Q: A lone tyrosine stands among the leucines, isoleucines and methionines of this site on a Malvoideae protein kinase domain-containing protein. We start from a 78-residue minibinder.

Target: MGSKLSTNGDVYSYGIILLEMLTRKRPMNERFKEGLSLRNFVKTAFPDRVVEIIDPILLQESVRRGSAADIHLQCLNSIFEIGLICSTERPSERMNMSNVITKLCSIRDKLLRPTRLRRGI

Starting binder: NSKRPRLVVFYDEDEGDYVAEEAPEEDYDEELEEYAKEYLKNNGLSEDKYEEVLKRYKGISEFYNNVFDKAEEIEKKR

Predicted structure:
């Protein structure tokens, strides 16, 4: 088997994509050099300082407040964690795509709460 | 661009700010959307703030859609 064609390679790439989308920083960003990687940048800040590294478009006031009950923060933290686990350097420690999909379904279910247009009923 | 989000802007007290939310398809009315935008502007919500609220909603929505779609792409090719 070619190592680059493995399911673990696909999981790794997905993990890096998630970290890029969360932070709007490319893996090849000029600030990531000489021992600093996108993954290490995120890992150092997660979970306590995510508001310092997250894409500002994702940063609602409720996320800034950091409430543990905030659904958006919970979902964003779950995606950060998936990205970090999927991009772990040892392939055997990575999540498989089946587990990724299961966790994403859980996130989607949390996001499907009733709309505010329906709350008044 | 055959399927545009049907967005309604309103004040969310938990958020402490204006937010956008996608309306159910059965509630969508493009003329009502334009009247609602005009109403909010006439009652003190600046056009810059209105557009900021829409941009944030669209950015968040695109983020989650991309997260789910990319994973689905990878799973389908397995």
């Amino acid at each position: 088997m070619g190592s680059k064609l493995s399911t673990n390679g696909d999981v790794y790439s997905y993990g890096i994509i998630l970290l890029e989308m969360l932070t709007r920083k490319r893996p090849m960003n000029e600030r990531f050099k000489e021992g600093l990687s996108l993954r290490n940048f995120v890992k150092t800040a997660f979970p306590d300082r995510v508001v310092e590294i997250i894409d500002p478009i994702l940063l609602q006031e409720s996320v800034r407040r950091g409430s543990a009950a905030d659904i958006h923060l919970q979902c964003l933290n779950s995606i950060f964690e998936i990205g970090l686990i999927c991009s772990t350097e040892r392939p055997s420690e990575r999540m498989n795509m089946s587990n990724v999909i299961t966790k994403l379904c859980s996130i989607r279910d949390k996001l499907l709460r009733p709309t505010r247009l329906r709350r008044g009923i | 661009n055959s399927k545009r989000p049907r967005l309604v802007v309103f004040y969310d007290e938990d958020e402490g700010d204006y937010v956008a939310e996608e309306a159910p398809e059965e509630d969508y009315d493009e003329e009502l959307e334009e009247y609602a935008k005009e109403y909010l502007k006439n009652n003190g919500l600046s056009e810059d703030k209105y557009e900021e609220v829409l941009k944030r909603y669209k950015g968040i929505s695109e983020f989650y859609n991309n997260v789910f779609d990319k994973a689905e792409e990878i799973e389908k090719k397995r």

How do they meet?

A: The binder's second helix lies against that tyrosine, target Y14, and the hydrophobic surface around it, while its strands and loops reach polar residues nearby. Every structure and binding outcome here is a prediction from a modeled interface, with nothing measured. Each trial is compared with the incumbent, the best design so far.

Q: The first trial makes E21K, R56K and V67L. What do the old residues touch?

A: Strand residue E21 forms a salt bridge with target R116. On the second helix, R56 hydrogen-bonds to the backbone of target P56, I57 and L59, and V67 rests on target L18 and I79. Predicted affinity falls. The binder shifts and L67 adds target M21, but neither lysine keeps its predecessor's polar bonds, which may be the cost.

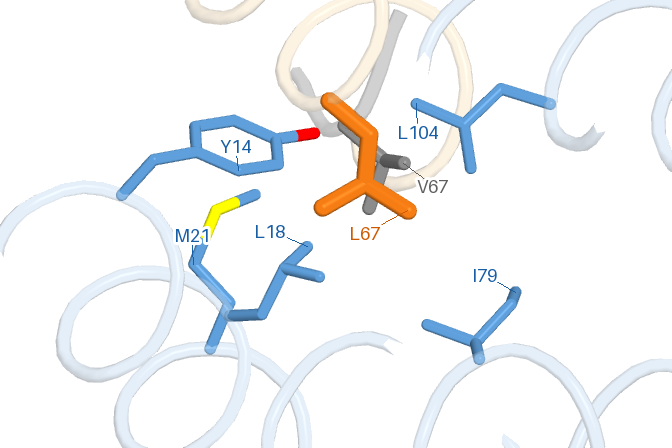
V67L beside target Y14, L18, M21, I79 and L104, with the old side chain gray, the new one orange and target residues blue. Each close-up shows one of several predicted models, with close polar atoms joined by dashes; a bond that most other predictions lack is treated as absent in the text.

Q: What about F68L alone?

A: On the second helix, F68 covers target L104, I107, R108 and L111. The variant is predicted to bind more weakly. The binder moves, and leucine reaches only target L104 and C105, suggesting that this pose relies on the ring's breadth.

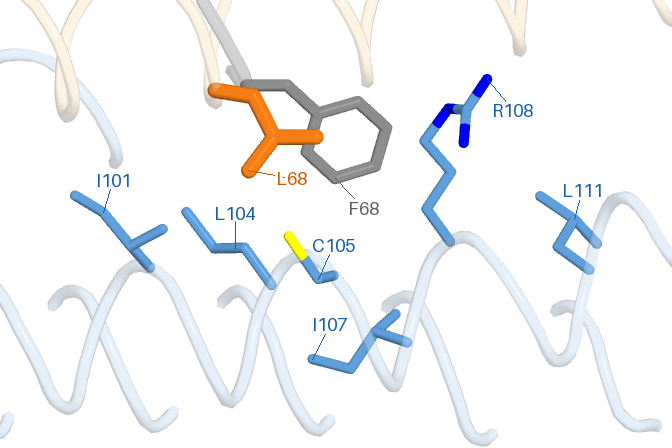
F68L with target I101, L104, C105, I107, R108 and L111.

Q: And N1M, A23V and N66E?

A: Terminal N1 has no steady partner, strand residue A23 grazes target L117, and helical N66 grazes target M21. Predicted affinity drops. In a shifted pose, M1, V23 and E66 meet target R108, T115 and M21 respectively, while the binder's D14–E15 loop loses hydrogen bonds. No single cause stands out.

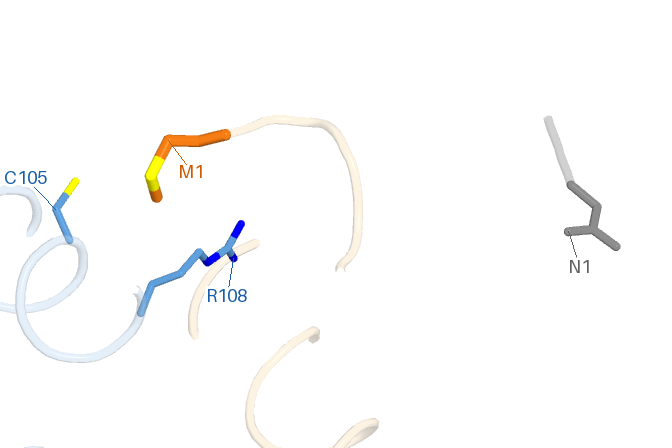
N1M near target C105 and R108, with the old binder overlaid on the new pose.

Q: How do I60Y, F68I and K70L fare?

A: All lie on the second helix: I60 touches target L58 and Q60, F68 covers its patch around target L104, and K70 leans on target Y14 and I17. This design is predicted to bind far more weakly. No reliable pose emerges, so reshaping several packing residues together may simply spoil the fit.

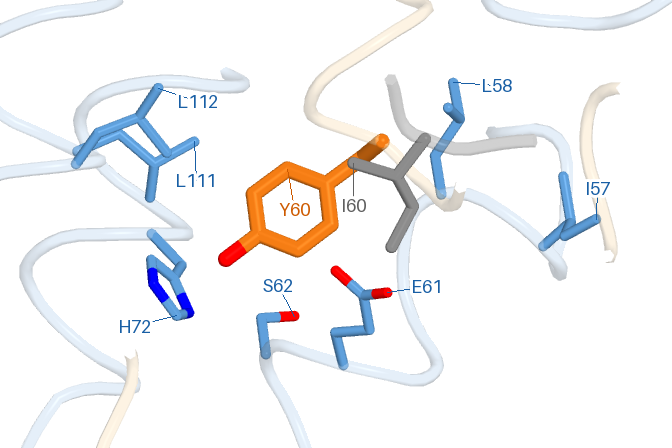
I60Y with target I57, L58, E61, S62, H72, L111 and L112.

Q: Next come E15F, E21Y and I60L.

A: Loop residue E15 hydrogen-bonds to target E61 and S62, E21 pairs with target R116, and I60 touches target L58 and Q60. Predicted affinity falls. The binder resettles with F15 on target I71 and H72, Y21 on target P114 and L117, and L60 on target L58 and L111. The new packing apparently fails to repay the glutamates' polar bonds.

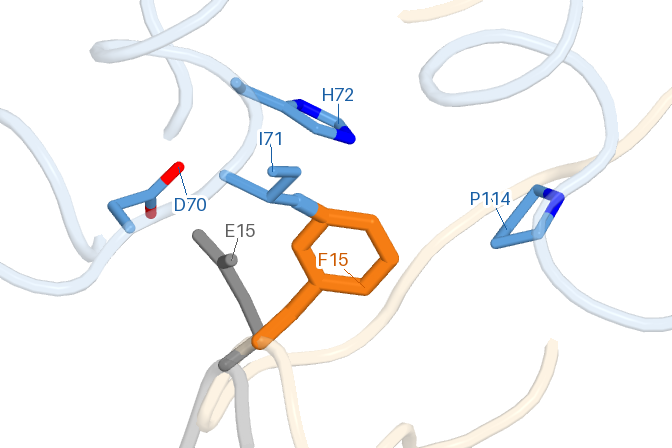
E15F near target D70, I71, H72 and P114, with the old binder overlaid on the new pose.

Q: What of E15I, A23Y and E75K?

A: E15 holds those hydrogen bonds, A23 brushes target L117, and helical E75 brushes target M97 and I101. The model has it binding more weakly. After a shift, I15 lies on target R65 and Y23 on target T115, while K75 touches little. Isoleucine's side chain cannot hydrogen-bond, which may contribute.

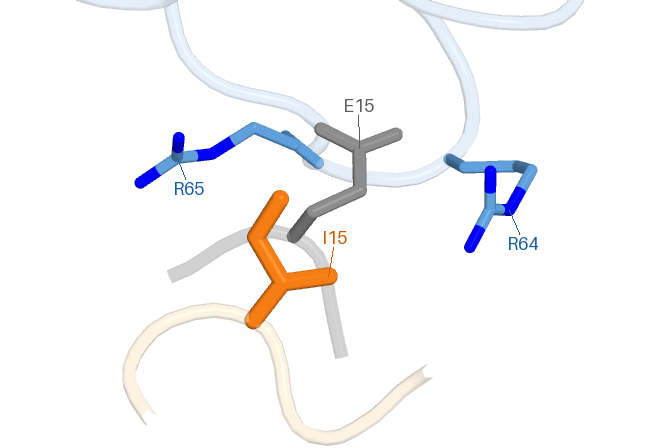
E15I near target R64 and R65, with the old binder overlaid on the new pose.

Q: Suppose the only substitution is F68K.

A: That replaces the ring lying on target L104, I107, R108 and L111. Predicted affinity falls steeply, and the model finds no dependable pose. A positive charge probably suits neither the hydrophobic patch nor the neighboring arginine.

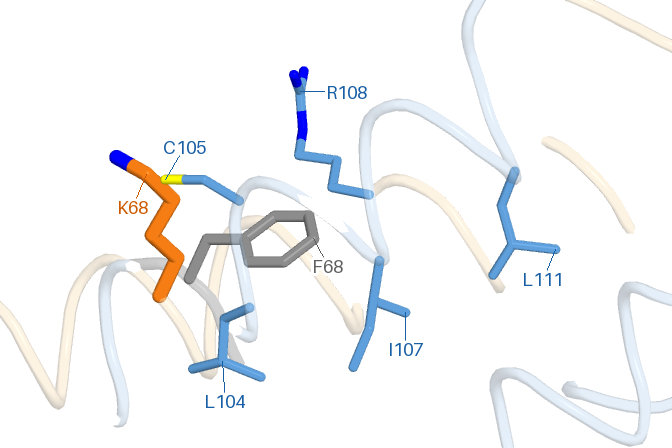
F68K with target L104, C105, I107, R108 and L111.

Q: And F63Y by itself?

A: F63, on the second helix, nestles among target M21, L22, L58, L76 and I79. The variant is predicted to bind far more tightly and becomes the incumbent. Tyrosine keeps target M21, L22 and L58 but leaves the other two, and the binder shifts. Its strands gain contacts: L7 with target L112, Y11 with target E61, and D17 with the backbone of target I71. The benefit may come from this new placement, since the ring itself touches less.

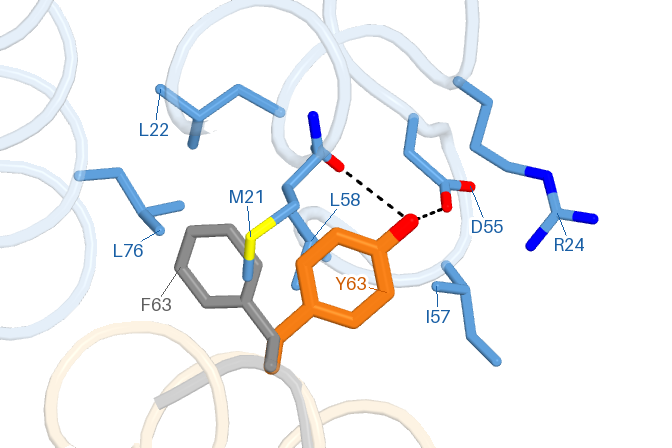
F63Y with target M21, L22, R24, D55, I57, L58 and L76.

Q: On that incumbent, what do E15D, F68H and R78L do?

A: E15 now forms a salt bridge with target R113, F68 rests on target L104 and R108, and terminal R78 skims target T7, M97 and S98. Predicted affinity falls sharply, with no trustworthy pose. A more polar residue at 68 is a plausible cause, as with lysine, but it is not isolated here.

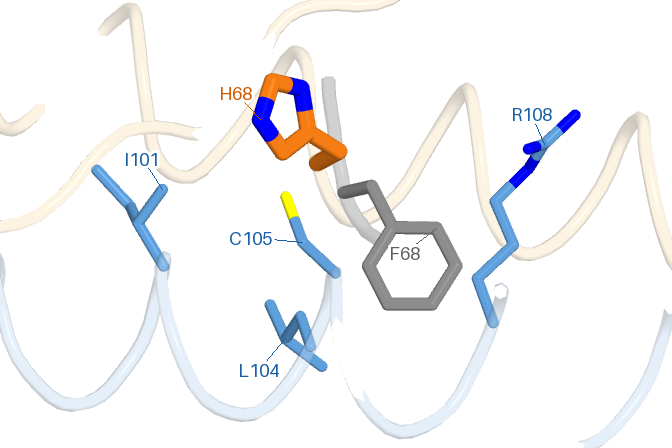
F68H with target I101, L104, C105 and R108.

Q: How about L7V, D17E and G59N?

A: On the strands, L7 touches target L112, and D17 hydrogen-bonds to the backbone of target D70, I71 and H72. Helical G59 just reaches target I57. Predicted affinity is about level, so the incumbent stays. V7 loosens its contact, and E17 keeps only the bond to target I71 while sitting near the like-charged target D70. N59 settles on target I57 and binder D12 pairs with target R113, perhaps offsetting those losses.

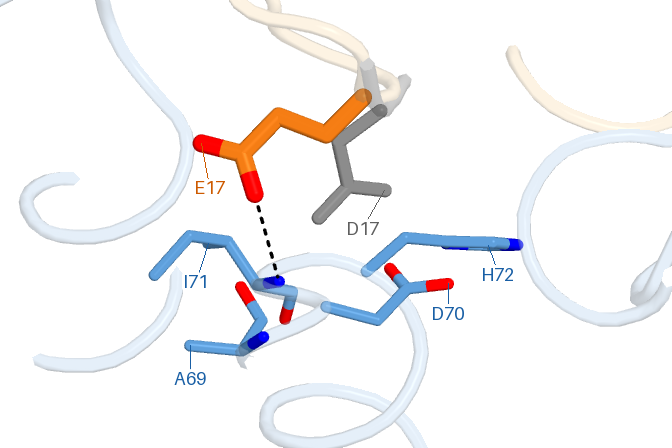
D17E with target A69, D70, I71 and H72.

Q: What does E13D do?

A: E13 sits in a loop with no steady target partner. Predicted binding is essentially unchanged, and the substitution is not kept. Aspartate only grazes target R65, so the same charge on a shorter side chain seems to matter little.

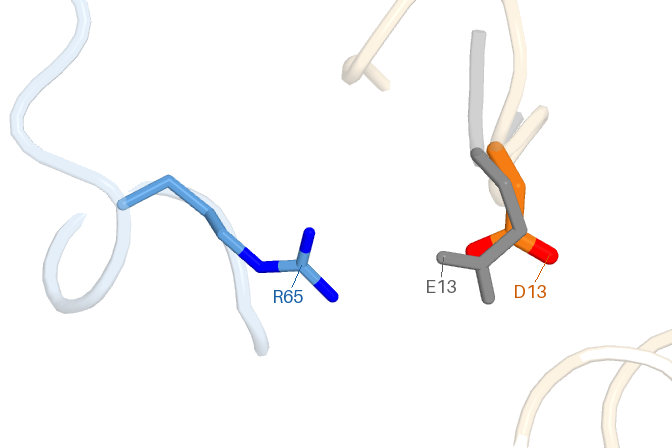
E13D with target R65.

Q: Now take Y11P, A20S and Y63F.

A: Strand residue Y11 lies on target E61, A20 shares a backbone hydrogen bond with target L111, and Y63 touches target M21, L22 and L58. The design is predicted to bind more weakly. F63 regains target L76 and I79, and S20 still bonds to target L111, but P11 has no steady contact. Proline lacks a backbone NH and suits strands poorly, making it a reasonable suspect.

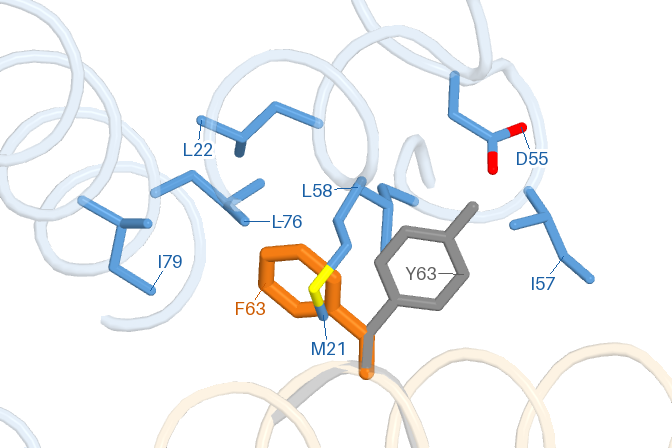
Y63F with target M21, L22, D55, I57, L58, L76 and I79.

Q: And Y11M, Y63F and V67A?

A: Y11 and Y63 have those same partners, while V67 touches target L18 and M21 and hydrogen-bonds through its backbone to target Y14. Predicted affinity rises, and this becomes the incumbent. M11 spans target E61 and R65, F63 recovers target L76 and I79, and A67 keeps only the backbone bond. Alanine might leave the helix room to settle, but the three share the credit.

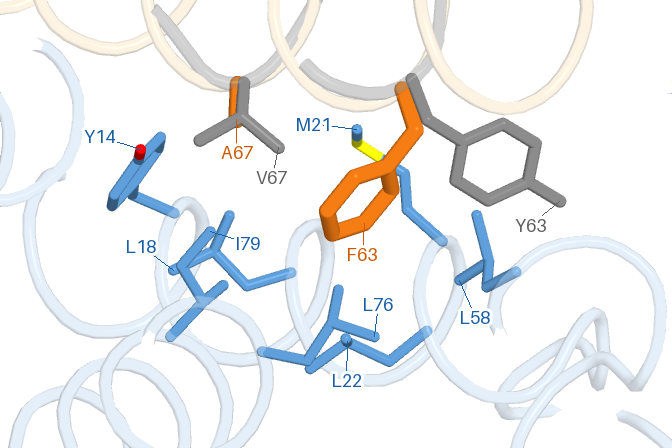
Y63F and V67A with target Y14, L18, M21, L22, L58, L76 and I79.

Q: What happens with M11F?

A: M11 lies along target E61 and R65. Predicted affinity holds about steady, and methionine stays. The ring keeps target E61 and lets go of target R65, suggesting that the latter contact is dispensable.

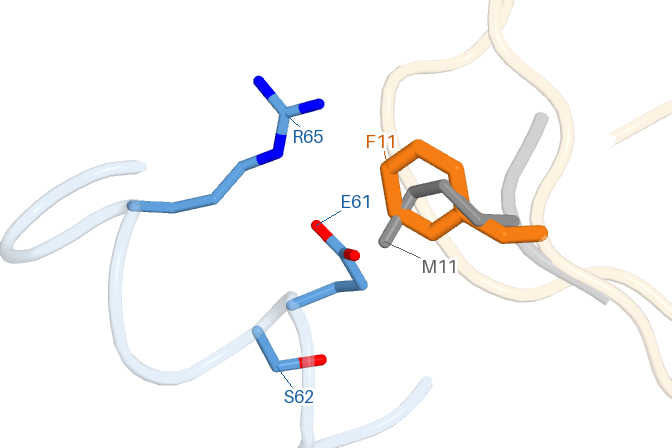
M11F with target E61, S62 and R65.

Q: And M11W with E31F and E75L?

A: M11 touches target E61 and R65, E31 on the first helix has no steady partner, and E75 rests on target I101. The predicted binding hardly moves, leaving the incumbent in place. W11 keeps both partners, F31 finds none, and L75 only skims target M97, S98 and I101. The added hydrophobic surface seems to find little to cover.

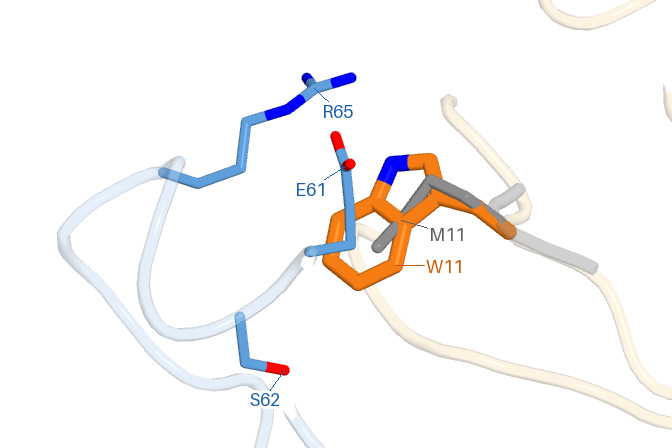
M11W with target E61, S62 and R65.

Q: What does F68L do on this incumbent?

A: Here F68 touches target L104 and R108. Predicted affinity stays about the same, and phenylalanine is retained. Leucine keeps both partners and adds target I101 and C105. In the starting pose the ring also covered target I107 and L111, which may explain why the same substitution was costly there.

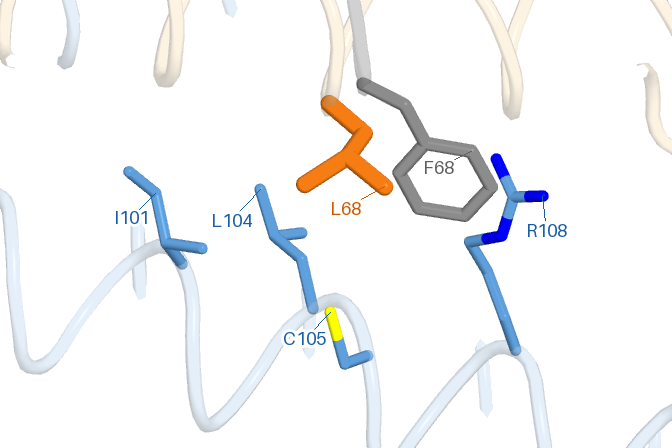
F68L with target I101, L104, C105 and R108.

Q: Which design is best overall?

A: The one from the Y11M, Y63F and V67A trial: NSKRPRLVVFMDEDEGDYVAEEAPEEDYDEELEEYAKEYLKNNGLSEDKYEEVLKRYKGISEFYNNAFDKAEEIEKKR

It is predicted to bind far more tightly than the start, with a confidently modeled interface. Because position 63 returns to phenylalanine, the net substitutions are just Y11M and V67A.

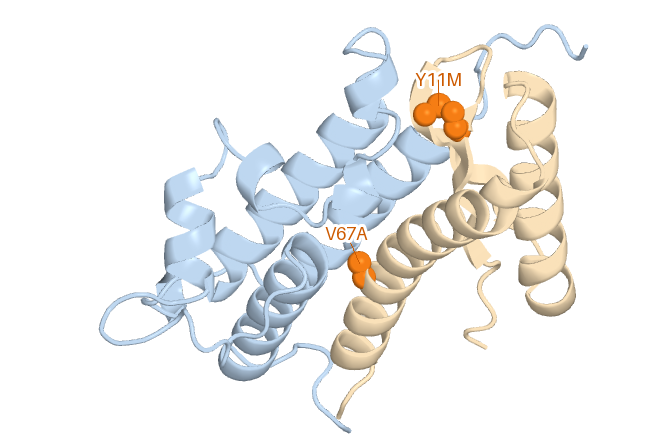
The final complex, with the target pale blue, the binder pale orange and side chains that differ from the start as orange spheres.

Q: So what does this target want from a binder?

A: The predictions favor a helix with a largely hydrophobic face. Binder position 63 takes an aromatic ring against target M21, L22 and L58, with phenylalanine and tyrosine each serving in an improved design. Binder Y64 lies on target H72, C75, I79 and L111, and binder K70, A71 and I74 gather around target Y14, though these are inferred mainly from contacts. Alanine suffices at 67, whose backbone bonds to that tyrosine. Position 68 wants a hydrophobic side chain on target L104, phenylalanine being the safer choice across poses.

Around the helix, the models favor acidic binder residues facing arginines: D12 and E15 toward target R116, E13 toward target R65, and E22 toward target R108. Binder D17 and A20 hydrogen-bond to the target's backbone, and position 11 accepts methionine or an aromatic ring over target E61.

The predictions argue most clearly against lysine at binder position 68. On weaker evidence from combined substitutions, they also disfavor histidine there, proline at 11, and trading the starting pose's contacting glutamates for hydrophobic or basic residues.